A helical protein offers a binder a difficult mixture of chemistry: nonpolar side chains that need covering lie among histidines and charged groups that are costly to bury without a partner. The target here, a DUF305 domain-containing protein from Actinomycetes, presented such a surface to a 90-residue helical minibinder. All structures and binding outcomes described below came from computation, and none was measured.

Target sequence: MKRYVPALTLAILLPLAGCGATSSASATPSASATPVFNATDVMFAQMMVAHHEQGLELVRLAETKAVRDDVRTLAAAIDATETDEVKTMAAWLRNWGQPPSAGPGSHADHANHGGQPAVGPKEVADLKAKSGEEFDREFLSLFVGHQHGATELARMETGEGVNPGAKALAERINKSGTAQISQMLGYLGKP

Starting binder: MSEIDEEFEDLEKQYKDHPELKKLIKEKKKYVKKNVDKKLLKKYEKEFEKEFKKQFKKAKKNFNKEFIKELYFFIDLFSLLISLIIKIIF

In silico complex, binder last:
Amino acid sequence: MKRYVPALTLAILLPLAGCGATSSASATPSASATPVFNATDVMFAQMMVAHHEQGLELVRLAETKAVRDDVRTLAAAIDATETDEVKTMAAWLRNWGQPPSAGPGSHADHANHGGQPAVGPKEVADLKAKSGEEFDREFLSLFVGHQHGATELARMETGEGVNPGAKALAERINKSGTAQISQMLGYLGKP
Amino acid sequence: MSEIDEEFEDLEKQYKDHPELKKLIKEKKKYVKKNVDKKLLKKYEKEFEKEFKKQFKKAKKNFNKEFIKELYFFIDLFSLLISLIIKIIF
């Protein structure tokens, strides 16, 4: 058995001064009302926020550039849902006293550690260069792969997390992501 | 086929500092060059799930920022590999 709980619990209890959570942080809950969470819950929220931020960039591009109505409608639905999910998870991280990302090594910070570009900027640039039906096919292909990443992160949380809110969200993300993958493959199969 | 070779060269370059992931890219390249169909897509999907579980266990077991960083790179790589397979099929 790994002793992951004690170390993460301690780190969770210490962020007093950080994050600008000054005078207003204690408006409702008592000081002892720390939610139950573990390392997996924190990793899930941090990694999924970063993953969703990348996905939001893609779907917002599709909302303006996609030529198929079903692609634009799907992109808009994902934009609305993932925007809300990011807000929810970011709020959890603040309430848990955790940074909004894993720091060095987060999805958003890949390039900061060796000057290497993060995976993703090339794919976004390639997608931006396309139009018409070519844009739609490229977006669907790229986003199917992206949503596979989201479902794996969600499975990590449902399997190993302890926070009820995070596990419930992960279950919804897994279900919606699986359905979206099926929808997009269906769209790709139609001429 | 040269387009597929270019995509894999770009991936190998992006992951040059990640020996295990670079090895994985080379292994997956062999299958893509041989035959790309819906059976290969299903195989990649199952391998993604299996390999992610292994990488997650490493990240959790060590509680180490280095392994968490590798997990981010791993998710990105498999997402891109799936996307590439879809692009070729459709």

Initially, the binder's third helix laid phenylalanines against the target from Met43 to Met156, while its fourth ran from target Met47 to Leu185. Each round modified the best design so far, the incumbent, and was compared with it.

## Round 1: positions 68 and 72

I68W+Y72L ranked worse than the starting design. Binder Trp68 touched target Met43, as isoleucine had. Binder Leu72 still met target Met47 but, lacking tyrosine's ring and hydroxyl, lost the hydrogen bond to that residue's backbone and the packing on Ser106 and His107. These losses may explain the decline, although the tryptophan could have contributed.

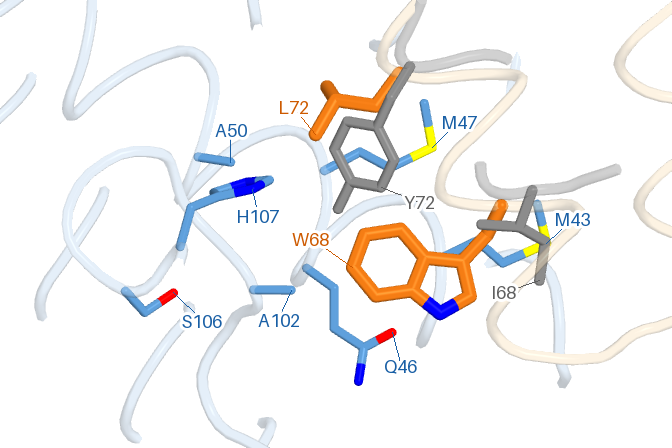
Y72L and I68W near target Met43, Met47 and His107, with old side chains gray, new ones orange and target residues blue. Dashes in these pictures mark polar contacts in a single prediction; the text goes by what most predictions agree on, which may be fewer bonds.

## Round 2: positions 79 and 90

Computed binding went up with S79E+F90Y, which became the incumbent. In the fourth helix, binder Ser79 had hydrogen-bonded to the backbone of target Gly145. The longer glutamate reached target His51, a suitable hydrogen-bond partner for a carboxylate, and lay against Gly145, His146 and Gly149, where the glycines leave room. At the binder's terminus, Tyr90 retained the packing on target Leu185 and Leu188, left Gly189 and added a backbone hydrogen bond to Arg137. Either replacement could have helped.

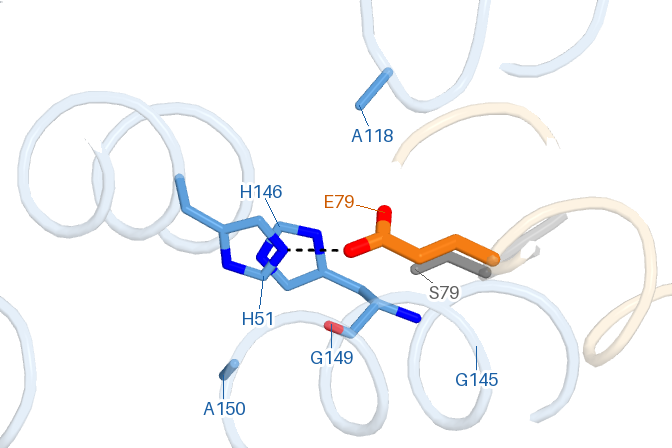
S79E beside target His51, Gly145, His146 and Gly149.

## Round 3: positions 76 and 82

D76Q+I82L scored level with the incumbent and was not retained. Binder Asp76 had bonded to target His113 and touched Ala118, whereas glutamine bonded to Gln54. Binder Leu82 covered target Gly145 and His148 just as isoleucine had. Exchanging one polar partner for another apparently cost little.

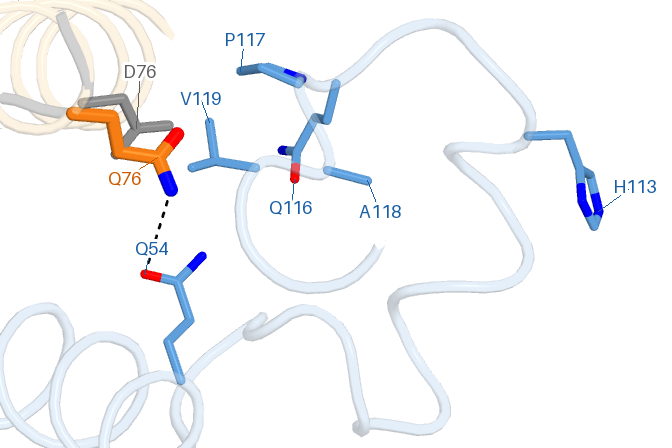
D76Q among target Gln54, His113 and Ala118.

## Round 4: positions 10 and 62

Predicted affinity was far lower for D10Q+N62Y, and the model could not place the binder reliably. Neutral glutamine could not preserve the salt bridge from Asp10, in the binder's first helix, to target Lys122. Binder Asn62 had no stable target contact, but a bulky ring might have disturbed its loop.

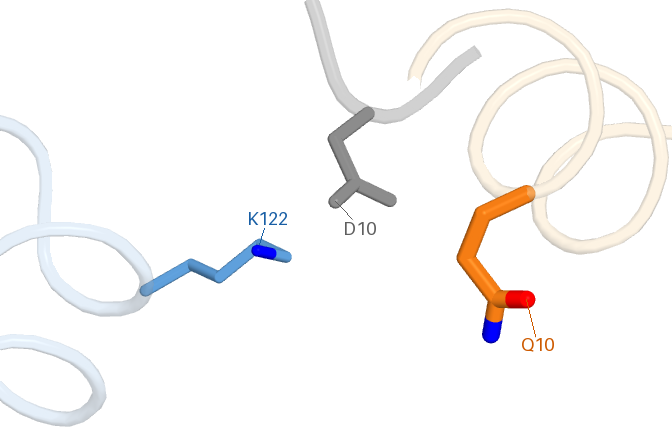
D10Q near target Lys122, overlaid on the incumbent's pose.

## Round 5: positions 27 and 72

E27D+Y72W ranked far worse, with no dependable binding geometry. Binder Glu27, in the second helix, had no steady target partner, whereas Tyr72 rested on target Met47, Ala50 and His113. Tryptophan may have been too broad for that space. Since the leucine variant had also declined, tyrosine seemed the best fit tried, though neither replacement was tested alone.

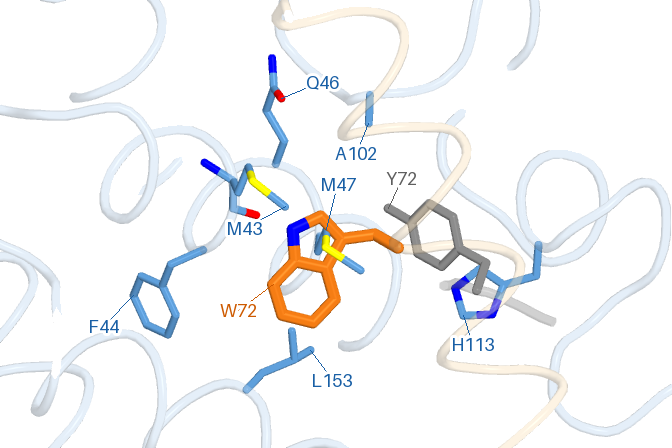
Y72W near target Met47 and His113, superimposed on the incumbent's pose.

## Round 6: positions 65 and 79

With K65R+E79M, computed binding went down sharply and the arrangement of the complex became uncertain. Binder Lys65 had only grazed target Pro104. Methionine at 79 offered length comparable to glutamate's but no carboxylate for target His51, making it the likelier cause.

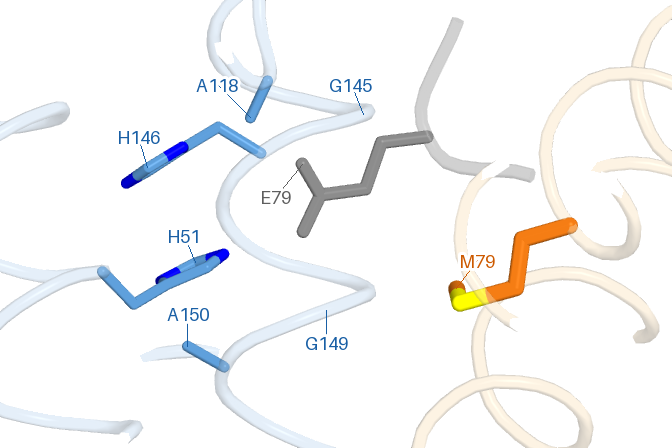
E79M beside target His51 and His146, laid onto the incumbent's pose.

## Round 7: positions 57 and 87

K57R+K87R scored far below the incumbent and gave no trustworthy pose. Binder Lys57 had formed a salt bridge with target Glu160, and Lys87 another with Glu138 while touching Ser141. Both replacements conserved charge, so arginine's wider head group may have fitted poorly, but the contacts did not establish why.

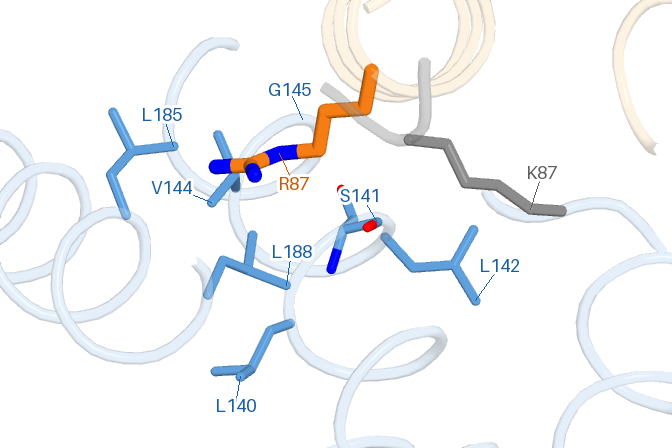
K87R near target Ser141, Leu142 and Leu185, overlaid on the incumbent's pose.

## Round 8: positions 56 and 87

F56M+K87P also ranked far worse, leaving the binder's placement unresolved. Binder Phe56 had covered target Thr40, Met43 and Met156, and aromatic rings generally pack well against methionine. The variant gave up that ring and the Lys87 salt bridge to target Glu138, while proline probably distorted the end of the fourth helix.

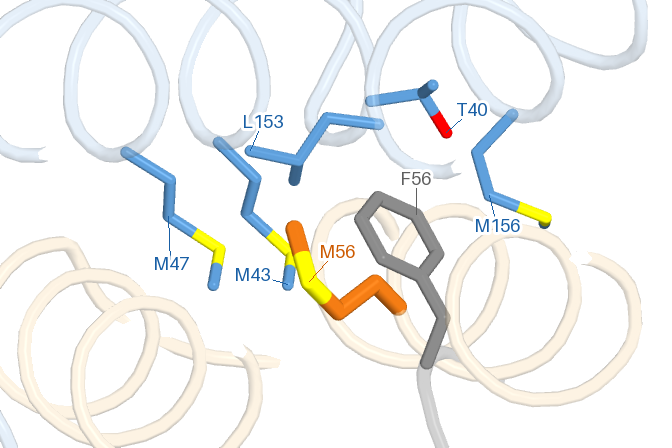
F56M among target Thr40, Met43 and Met156, shown in the incumbent's pose.

## Round 9: positions 76 and 83

Predicted affinity was essentially unchanged by D76E+S83G, so the incumbent stayed. The hydrogen bond from binder position 76 moved from target His113 to His110, again suggesting a flexible choice of partners. Binder Gly83 lost serine's bonds to the backbone of target Ser141 and Leu142 and made only glancing contact, so those bonds appeared dispensable in this pairing.

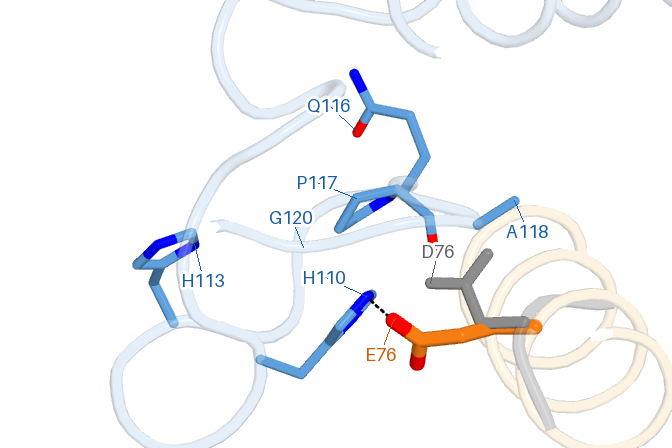
D76E near target His110, His113 and Ala118.

## Round 10: positions 18 and 78

H18L+F78Y scored above the incumbent and replaced it. Neither binder position, one in a loop and one in the fourth helix, touched the target consistently before or after. Elsewhere, binder Glu49 gained packing on target Arg155, but Ile68 left target Met43 and binder Glu3 approached the like-charged target Glu138. The contacts did not explain the gain, which may have arisen within the binder's own fold.

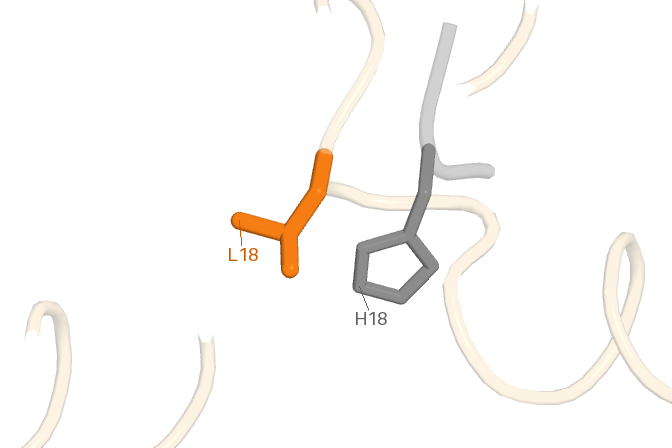
H18L, with no target residue close enough to be drawn.

## Round 11: positions 49 and 82

Computed binding went down steeply with E49R+I82V, and the binder shifted. In the third helix, binder Glu49 had lain against target Glu152 and Arg155. Arginine gained a salt bridge to the former but brought like charge near the latter, trading one repulsion for another. The smaller binder Val82 still touched target Gly145 and His148, perhaps less snugly.

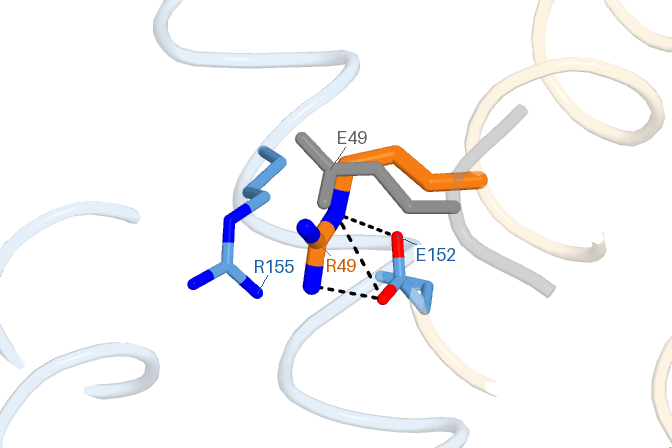
E49R beside target Glu152 and Arg155.

## Round 12: positions 63 and 83

F63G+S83A ranked about the same as the incumbent and was not adopted. Glycine removed the packing of binder Phe63, a loop residue, on target Met43. Binder Ala83 lost serine's hydrogen bonds and only brushed target Ser141 and Leu142. The pose moved, and new packing of binder Phe56 on target Glu160 and binder Lys87 on target Glu138 may have compensated.

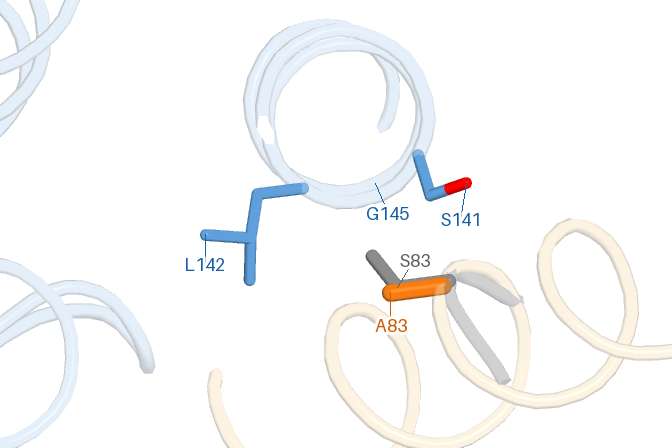
S83A against target Ser141, Leu142 and Gly145.

## Round 13: positions 49 and 79

For E49S+E79S, predicted affinity was much lower and the pose changed. Binder Ser49 hydrogen-bonded to target Glu152 but no longer reached Arg155. Binder Ser79 returned to the backbone of target Gly145, abandoning His51. Together with the earlier results, this suggested that position 79 needed both reach and a strong hydrogen-bond acceptor, although position 49 may have shared responsibility.

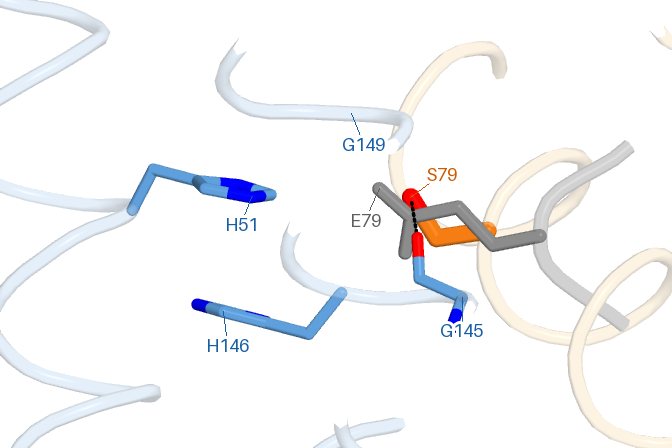
E79S near target His51, Gly145 and Gly149.

## Round 14: positions 62 and 63

N62E+F63G scored far below the incumbent, with no reliable placement. Binder Asn62 had lacked a steady partner, while Phe63 had touched target Met43. Because F63G had been tolerated in round 12, suspicion fell on Glu62 or on the combination. Both variants at 62 had now fared badly, hinting that asparagine supported the loop's shape.

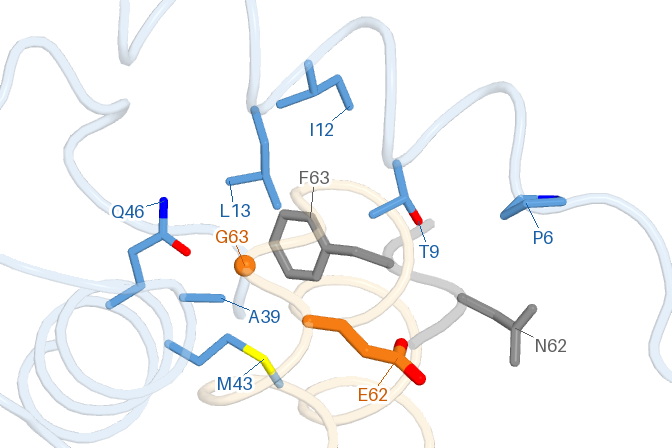
F63G and N62E near target Ala39 and Met43, overlaid on the incumbent's pose.

## Round 15: positions 64 and 67

N64Y+F67M ranked far worse. Neither binder position held a steady target contact in either design, yet the pose shifted and binder Glu49 lost its packing on target Arg155. Altering the loop and the start of the fourth helix may have repositioned the binding helices, but the contacts gave no direct explanation.

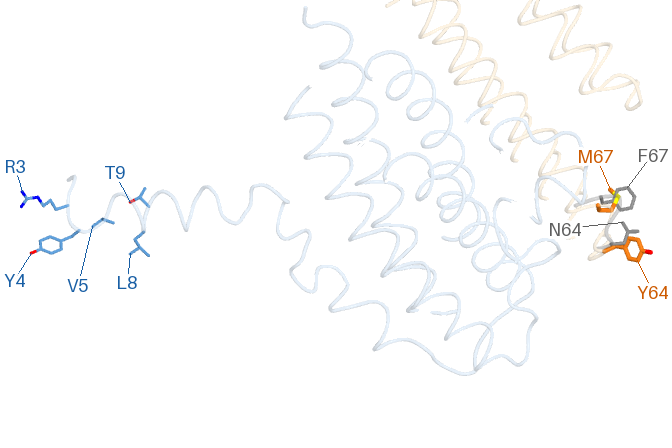
N64Y and F67M with target Arg3, Tyr4, Val5, Leu8 and Thr9.

## The resulting design

The best design was that of round 10, carrying H18L+F78Y+S79E+F90Y. It ranked far better than the start, and its interface was predicted with confidence.

Final binder: MSEIDEEFEDLEKQYKDLPELKKLIKEKKKYVKKNVDKKLLKKYEKEFEKEFKKQFKKAKKNFNKEFIKELYFFIDLYELLISLIIKIIY

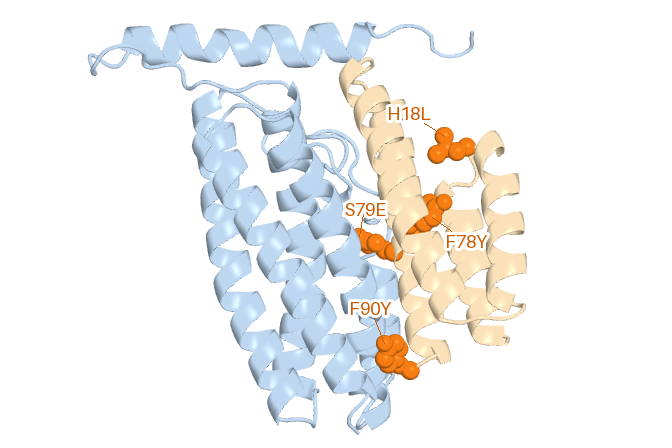
The final complex, with the target pale blue, the binder pale orange and side chains that differ from the start as orange spheres.

Since replacements always came in pairs, preferences at single positions remained inferences. The predictions favored glutamate at binder position 79, reaching target His51, and aromatic residues at 56 and 72, covering target Met43, Met156 and Met47. Tyr90 on target Leu185 and Leu188 belonged to the favored design, as did Leu18 and Tyr78 away from the contacts. Binder Phe48 and Phe52 packed around target Glu152 but were never varied. Charged pairs completed the interface: binder Asp10 with target Lys122, binder Lys57 and Lys60 with target Glu160, and binder Lys87 with target Glu138.

Binder position 76 tolerated other polar side chains, 82 accepted leucine and 83 accepted very small residues. The predictions disfavored variants that removed the carboxylate at 10, 49 or 79, changed the size of Tyr72, replaced Lys87 even conservatively, or altered Asn62, Asn64 and Phe67 on the approach to the fourth helix.